Design review of a nanobody against a cyanobacterial SMI1/KNR4 family protein

Target sequence: MIGQWQKLFSQLEVIDPGSEICTREEIFLFEDRNGIVLPSGYKEYSQVFGTGLFGYGMHVYAPTSYLIEYSKETLESFRETLVMFPSEDLQRDERLDSLFQSSLIFGDDSGAHVALWDLRTYGDDENYDIYWVDIDLIDEEYLIGRDFFEFISGFCLSKASYDFLPIDKRPPLEQPQRFESFTQPNSLENFTQLNSL

Starting nanobody sequence: QVQLVESGGGLVQAGASLRLSCAASGSLDGVRIVVSGWYRQAPGKQRELVAAIRYADDETNYADSVKGRFTISRDRAKNMVYLQMNSLKPEDTAVYYCNFRYVYDHVSRSSWGQGTQVTVSS

Predicted complex (target, then binder):
Amino acid sequence: MIGQWQKLFSQLEVIDPGSEICTREEIFLFEDRNGIVLPSGYKEYSQVFGTGLFGYGMHVYAPTSYLIEYSKETLESFRETLVMFPSEDLQRDERLDSLFQSSLIFGDDSGAHVALWDLRTYGDDENYDIYWVDIDLIDEEYLIGRDFFEFISGFCLSKASYDFLPIDKRPPLEQPQRFESFTQPNSLENFTQLNSL
Amino acid sequence: QVQLVESGGGLVQAGASLRLSCAASGSLDGVRIVVSGWYRQAPGKQRELVAAIRYADDETNYADSVKGRFTISRDRAKNMVYLQMNSLKPEDTAVYYCNFRYVYDHVSRSSWGQGTQVTVSS
């Protein structure tokens, strides 16, 4: 399992090779502190890649306190938007609100969509459903898979087809085979201060 | 941090009009506003949504009690949002708050103003 991540890493153009990888102990402490079971593929990913940018702009974040704060704040804003712009389909609105209460965001495409796990869907494959959600409209949750290696290789690096998605939700057909690592701040309140120093 | 300042409140008689303005201040570099809204809170009552505008498609939403009388609008260049309030009633008396939901460096956040008082006398 971890070997396939190491192989993928060796096949990419890696920029600013990171110190933002996690140890097994850090991942365990994250899970214990937050009461979350992480997908096994993501735990292995986090020991090899960490926080970074794939292709043209697919951010993926390591399991840190920053991820929890980012996810919580963003999902709360989505739930507020459902209240501000209710649809004629109350069942859809309730479905989305319920999803956002039980999810963890782990990535985004630089401000247009987020990728999240539906934490209600843990299965024998040690994965969750992965949904793709438009930040601006919050119109629907789009199921894009469950397997984290397939998400990285297929969705983030264009090694699979996503023709089942609406055309404006699809990842680019071709992407640079690259990973650019970077350091995340410890919290949202420190985010701007670290970047300005 | 985006800071919001409301203006345009005051004391008016029933049937009059007011226009509230909300200005965003502070650094707006890298900020993308997604939704703006107006809320109000009368003494002893819960804060309620009055009007909202979604920037992606300019879709608006209004509380039933203000439909046809109030209009939300925005100025893209100035990062301003407005609430035109016509045919004001004593029941519209409240503190009015603006809210911006925005994305900065991929994170979706919101900011609230401190409020402006609107008082409608009969």

The site on the target, an SMI1/KNR4 family protein from Cyanophyceae, ran along a helical surface from Tyr66 and Tyr70, past Glu73, Ser77, Glu80 and Thr81, to the hydrophobic pair Met84 and Phe85. Strand residues including Asp108, and loops carrying Gly111, Asp136, Leu137 and Phe191, completed it. In the starting nanobody, CDR3 lay along the helical surface, CDR1 and CDR2 gathered around the hydrophobic pair, and CDR1 also reached target Gly111 and Asp136.

Every structure and binding effect described here came from a structure prediction model and its assessment of the interface, not from experiment. Residues are numbered sequentially along each chain, not by an antibody scheme. All swaps were in the nanobody, and each mutant was built on and compared with the template, the best design at that point.

R32Y+A56G+V107L was predicted to be strongly deleterious. In the template, binder Arg32 made a salt bridge with target Asp136 and a hydrogen bond to the backbone of target Gly111, while binder Val107 rested against target Tyr70 and Leu188. Binder Ala56 only grazed the site. The mutant could not be placed reliably on the target, and no single swap could be blamed.

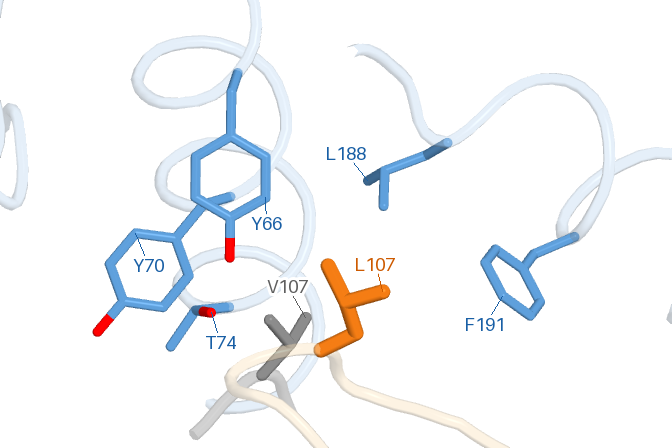
V107L beside target Tyr70 and Leu188, with the old side chain in gray, the new one in orange and target residues in blue. In every panel, a dashed line is a polar contact in that particular model; the text counts only contacts that most of the models share.

R101N was predicted to be neutral and was not kept. Arg101 in CDR3 had touched target Ser77 and hydrogen bonded to target Thr81 and the Ile135 backbone. The shorter asparagine only skimmed the helix, and binder Ser108 lost its bond to target Ser77, though framework Tyr39 gained contact with target Met84. The arginine's polar contacts therefore seemed replaceable.

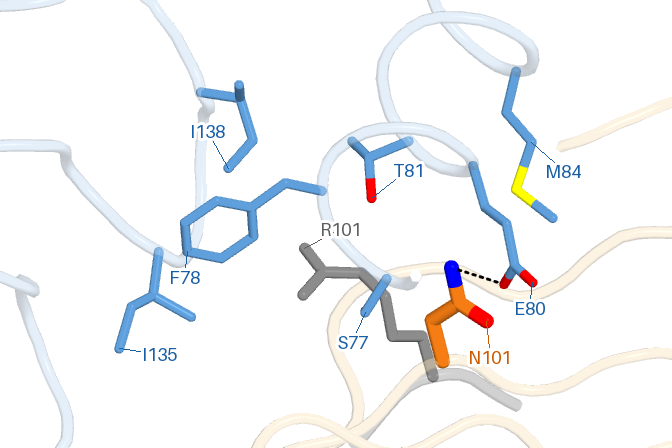
R101N with target Ser77, Glu80, Thr81, Met84 and Ile135.

T60I was predicted to strengthen binding, and this mutant became the template. Thr60 in CDR2 had lightly brushed target Phe85, whereas the isoleucine made no lasting contact with the target. Binder Tyr39 came against target Met84, but that had also happened with R101N, so the contacts did not explain the gain.

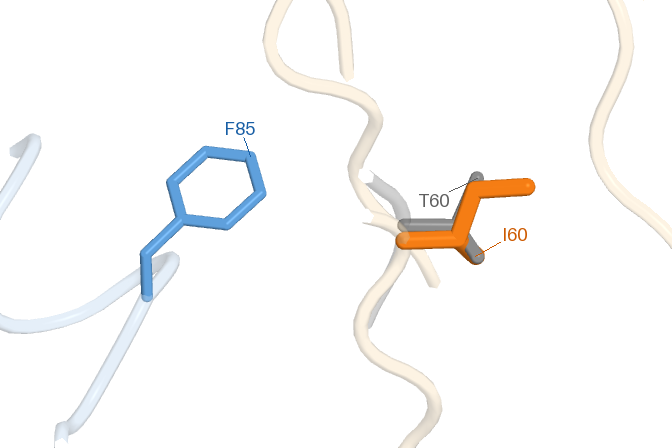
T60I near target Phe85.

R32N weakened predicted binding sharply, leaving no reliable placement of the nanobody. Asparagine is uncharged and much shorter than arginine, so it could not make the salt bridge to target Asp136 and probably could not reach the target Gly111 backbone. Losing Arg32 may thus have been enough to account for the first mutant too.

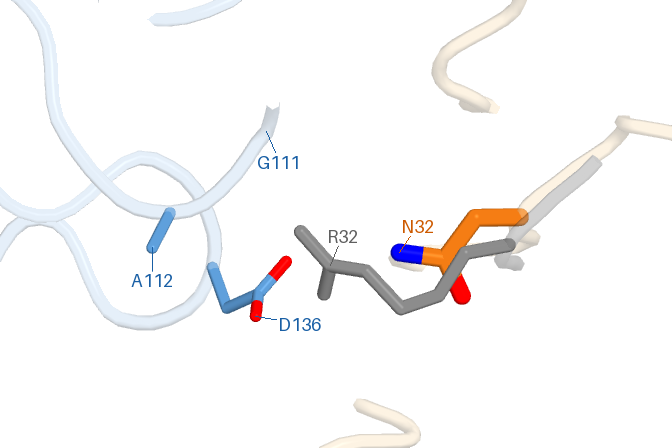
R32N with target Gly111, Ala112 and Asp136.

E59Y was predicted to be beneficial and joined T60I in the template. Glu59 in CDR2 had made only glancing contact with target Phe85, and the tyrosine settled against it. An aromatic ring is likely a better neighbor for phenylalanine than a carboxylate is. The gain came even though binder Arg54 lost a hydrogen bond to the backbone of target Leu137.

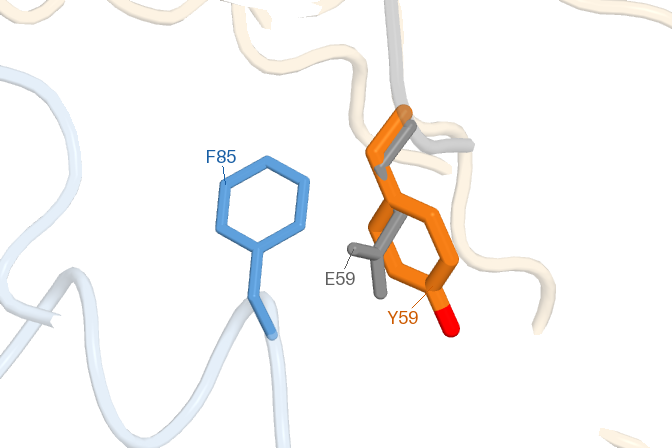
E59Y beside target Phe85.

For S36V, the prediction was much weaker binding. Ser36 in CDR1 had scarcely reached target Met84, and valine made no consistent contact. The nanobody moved, taking its Val35 and Tyr39 off target Met84, while its Arg101 left target Ser77 and paired with Glu80. The branched side chain may have disturbed the nanobody's own structure beneath the binding surface.

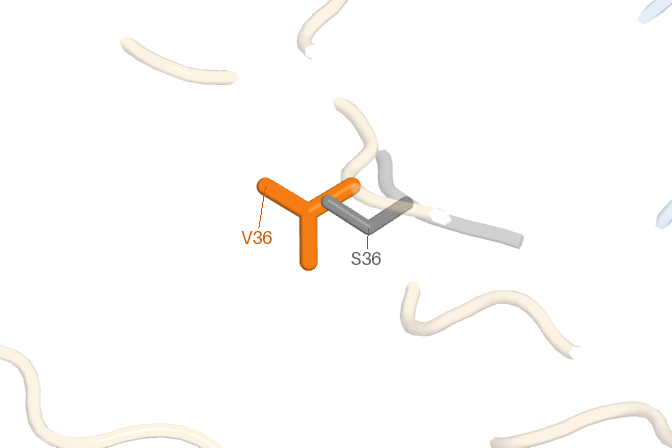
S36V, with no target residue close enough to be drawn.

V34N+V35W+D105Y was predicted to weaken binding. Binder Asn34 gained a hydrogen bond to target Asp136, and binder Trp35 gained one to target Thr81 while staying against the hydrophobic pair. Binder Tyr105, like the aspartate before it, remained marginal. However, the nanobody changed position, separating its Tyr39 from target Met84 and its Arg54 from target Leu137. The added hydrogen bonds apparently did not pay for that rearrangement.

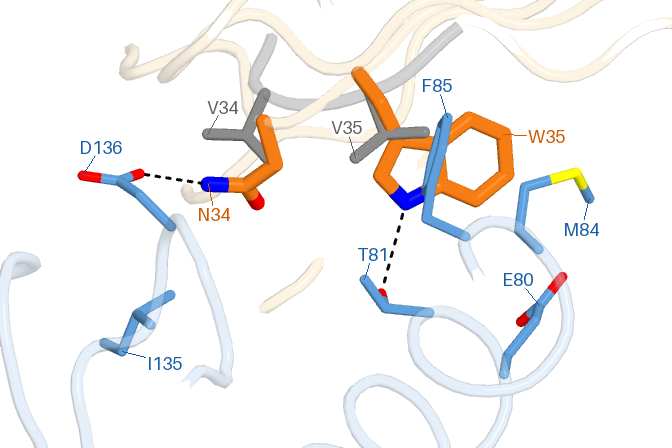
V35W and V34N with target Thr81, Met84, Phe85 and Asp136.

V35A+R101L+R109Y was predicted to be strongly beneficial, and all three swaps entered the template. Binder Leu101 traded the arginine's hydrogen bonds for close contact with target Glu80, Thr81 and Met84. Binder Tyr109 lay against target Glu73 and bonded through its backbone to target Ser77, where the template's arginine had made little contact. Binder Ala35 kept target Phe85 but no longer reached Met84.

Nearby, binder Tyr39 gained a hydrogen bond to target Glu80 and binder Asn99 met target Met84, although binder Ser108 lost its bond to target Ser77. Smaller side chains at 35 and 101 plausibly let the helix sit closer, but this mutant could not apportion the credit.

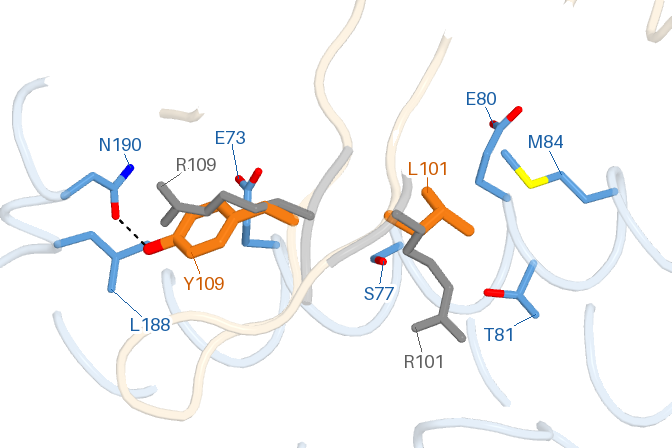
R101L and R109Y with target Glu73, Ser77, Glu80, Thr81 and Met84.

Y104G+S108T+Y109R was predicted to be deleterious. Binder Thr108 kept the serine's contacts with target Thr74 and added Ser77 and Phe78. Binder Arg109 formed a salt bridge with target Glu73 but lacked the backbone bond to target Ser77, and glycine at 104 removed the ring that had rested on target Phe191. The loss of the tyrosines may have outweighed the new contacts.

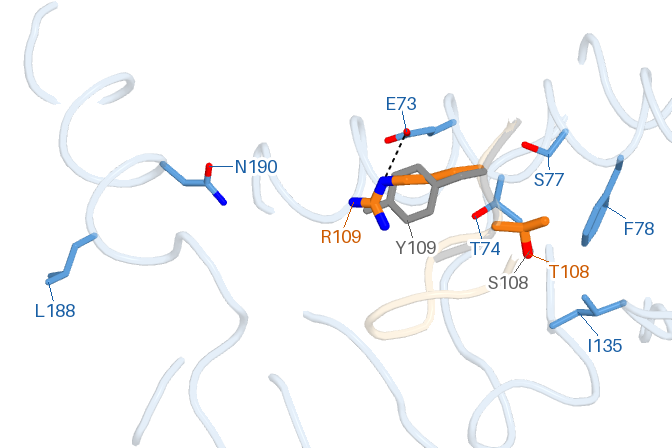
S108T and Y109R with target Glu73, Thr74, Ser77 and Phe78.

A large drop in predicted binding followed R32Q+Y104V+V107F. Binder Gln32 lost the links to target Gly111 and Asp136, and binder Val104 lost target Phe191. Binder Phe107 stayed on target Tyr70 but exchanged Glu73 and Leu188 for Tyr61. Given R32N, the missing arginine was the likeliest cause, though the other swaps may have contributed.

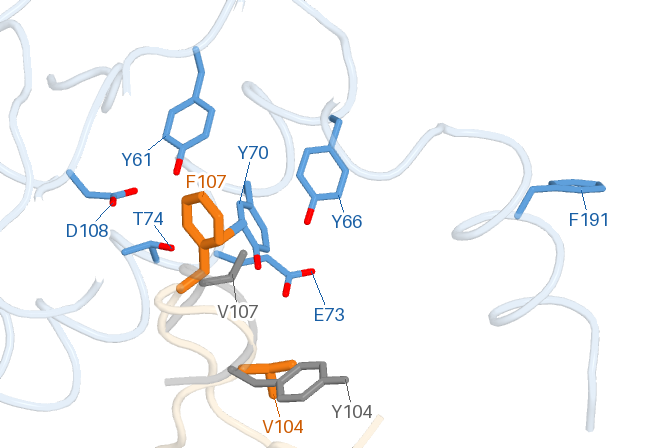
V107F and Y104V with target Tyr61, Tyr70, Glu73 and Phe191.

A35L was predicted to weaken binding greatly. The leucine touched target Thr81 and Met84 as well as Phe85, more than alanine had. Yet binder Tyr39 and Leu101 both lost their hold on target Glu80, and binder Asn99 left target Met84. This single swap undid several contacts that had arrived with V35A+R101L+R109Y, suggesting that bulk at 35 props the helix away from its other partners.

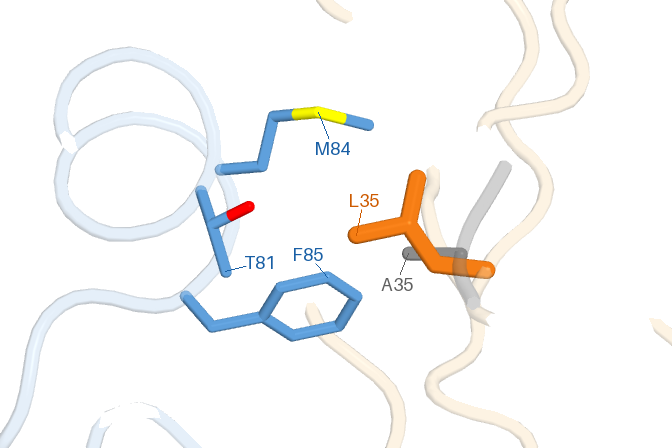
A35L with target Thr81, Met84 and Phe85.

A56S left predicted binding essentially unchanged, and the template kept alanine. This CDR2 residue had sat at the fringe of target Asp136 and Leu137, and serine only brushed the latter. The added hydroxyl appeared to find no partner.

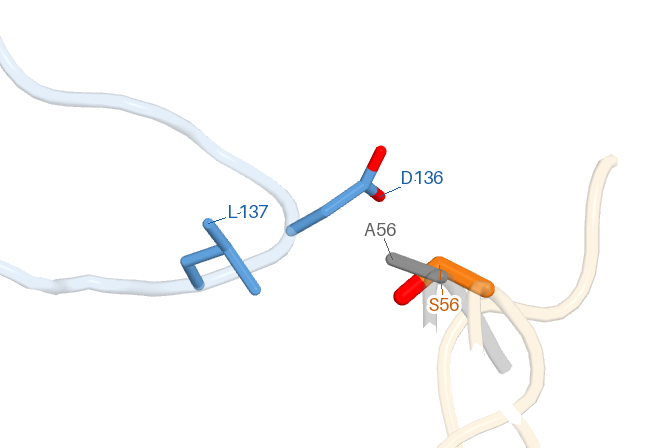
A56S near target Asp136 and Leu137.

L101K+Y104G+Y109R was predicted to be highly deleterious. Binder Lys101 and Arg109 formed salt bridges with target Glu80 and Glu73, respectively. Meanwhile binder Tyr39 lost both target Glu80 and Met84, and Gly104 again gave up target Phe191. Pairing charges with this helix did not compensate, perhaps because exposed salt bridges recover little of the cost of shedding water.

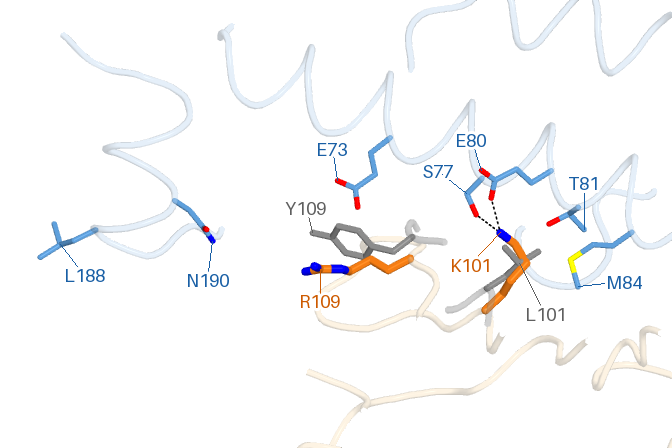
L101K and Y109R with target Glu73, Ser77, Glu80 and Met84.

With V31I+G37K+Y109K, binding was predicted to be far weaker. Binder residue 31 stayed out of the interface, and Lys109 kept neither of the tyrosine's contacts with target Glu73 and Ser77. Binder Lys37 pressed on target Met84, which glycine had hardly touched. The nanobody moved, its Ala52 and Asn99 left that methionine, and its Tyr39 lost the bond to target Glu80. Both lysines were plausible causes.

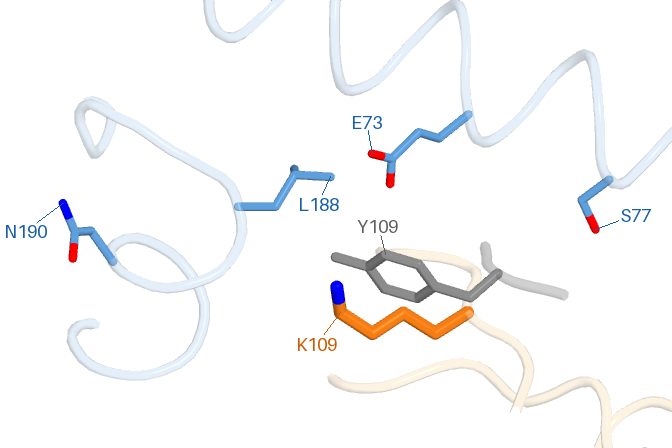
Y109K with target Glu73, Ser77, Leu188 and Asn190.

R54Q+N61H+Y109H was predicted to weaken binding severely. Binder Gln54 kept the arginine's contacts and added a bond to the target Asp136 backbone. Binder His61 touched target Pro86 in place of the asparagine's bond to the Met84 backbone, and binder His109 bonded to target Glu73 but lost Ser77. Elsewhere, binder His106 lost contact with target His59 and its hydrogen bond to target Asp108. The lost bonds may have mattered more than the new ones, but no swap was isolated.

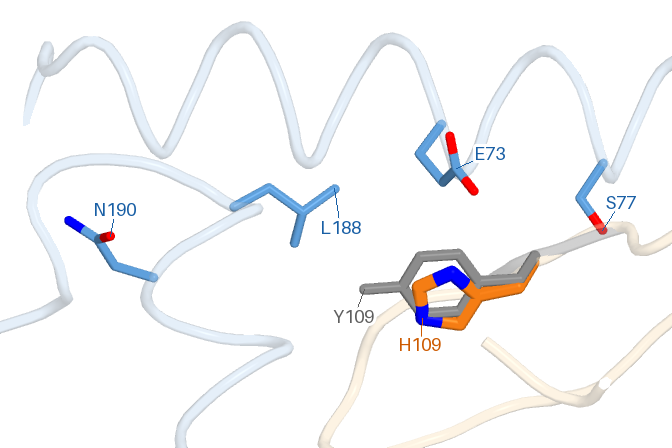
Y109H with target Glu73, Ser77, Leu188 and Asn190.

S27E was neutral in the prediction and was not carried forward. Neither serine nor glutamate at this CDR1 position engaged the target consistently, which probably explains why the added charge made little difference.

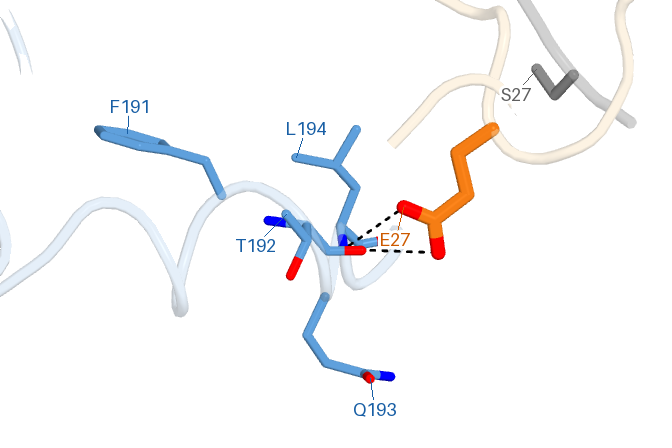
S27E with target Phe191, Thr192, Gln193 and Leu194.

S27F+L101Y+H106K was predicted to be strongly deleterious. Binder His106 had nestled among target His59, Asp108 and Ser110, hydrogen bonding to target Tyr61 and Asp108. Lysine replaced all of this with contact to target Tyr70, presumably because a flexible amine cannot mimic the ring's shape and bonding geometry. Binder Tyr101 kept target Met84 and bonded to Ser77, but the nanobody shifted and its Tyr39 lost target Glu80 and Met84. Binder Phe27 stayed clear of the target, making the two CDR3 swaps the likelier causes.

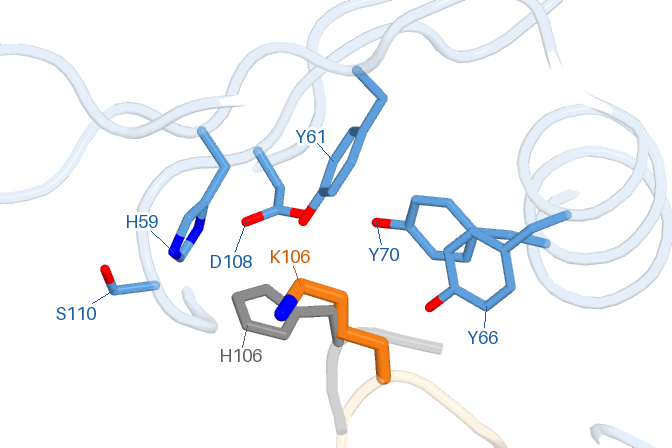
H106K with target His59, Tyr61, Tyr70, Asp108 and Ser110.

G37M brought a large loss of predicted binding. Like lysine at this position, methionine reached target Met84, and again the nanobody was displaced. Binder Tyr39 lost target Glu80 and Met84, and binder Val34 lost target Asp136. New CDR2 contacts with target Asp136 and Leu137 did not make up for this. Gly37 most likely served by leaving room for the target's methionine.

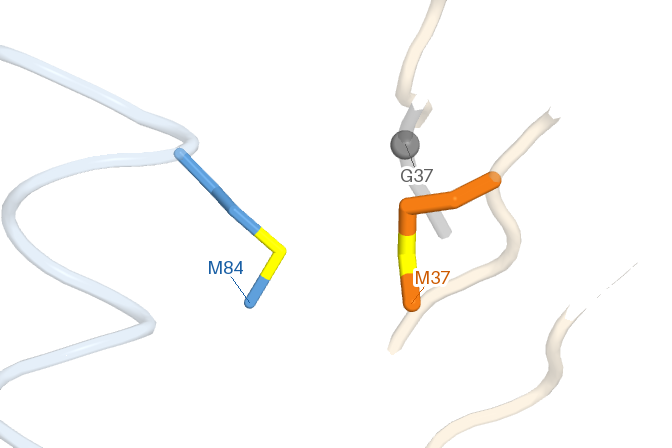
G37M beside target Met84.

The best design overall was the template carrying V35A+E59Y+T60I+R101L+R109Y. It was predicted to bind far better than the starting nanobody, and its interface was modelled with confidence.

Final nanobody sequence: QVQLVESGGGLVQAGASLRLSCAASGSLDGVRIVASGWYRQAPGKQRELVAAIRYADDYINYADSVKGRFTISRDRAKNMVYLQMNSLKPEDTAVYYCNFLYVYDHVSYSSWGQGTQVTVSS

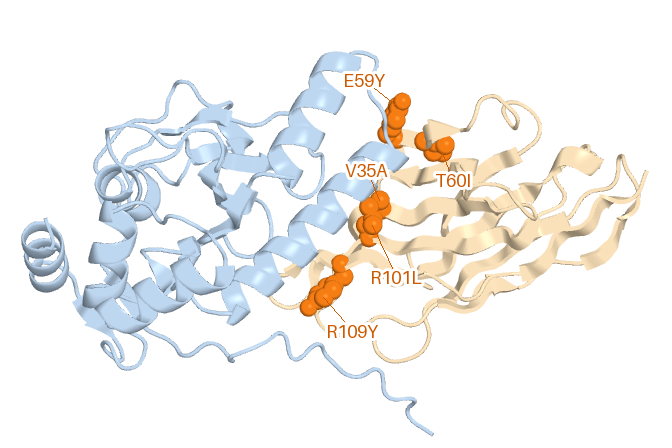
The final complex, with the target in pale blue, the nanobody in pale orange and the side chains changed by V35A+E59Y+T60I+R101L+R109Y as orange spheres.

For this target, the predictions favored a binder that surrounded target Met84 and Phe85 without crowding them. Binder Tyr39, Leu49, Ala52, Arg54, Asn99 and an aromatic Tyr59 lined that patch, with Asn61 bonding to its backbone, while positions 35 and 37 did best as alanine and glycine. Along the helix, the preferred combination had a medium-sized hydrophobic leucine at binder position 101 and tyrosine at 109, with binder Tyr39 bonded to target Glu80. Isoleucine at 60 helped for reasons the contacts did not reveal.

Among polar contacts, the predictions most clearly favored the long, positive binder Arg32, spanning target Gly111 and Asp136. They also supported keeping binder His106 by target Tyr61 and Asp108, and an aromatic binder residue 104 on target Phe191, although those were changed only alongside other swaps. They disfavored bulk at binder positions 35 and 37, valine at 36, and the combinations that put lysine or arginine opposite the helix's glutamates. Extra contacts at a swapped residue were a poor guide to predicted binding when its neighbors lost their hold on target Glu80 and Met84.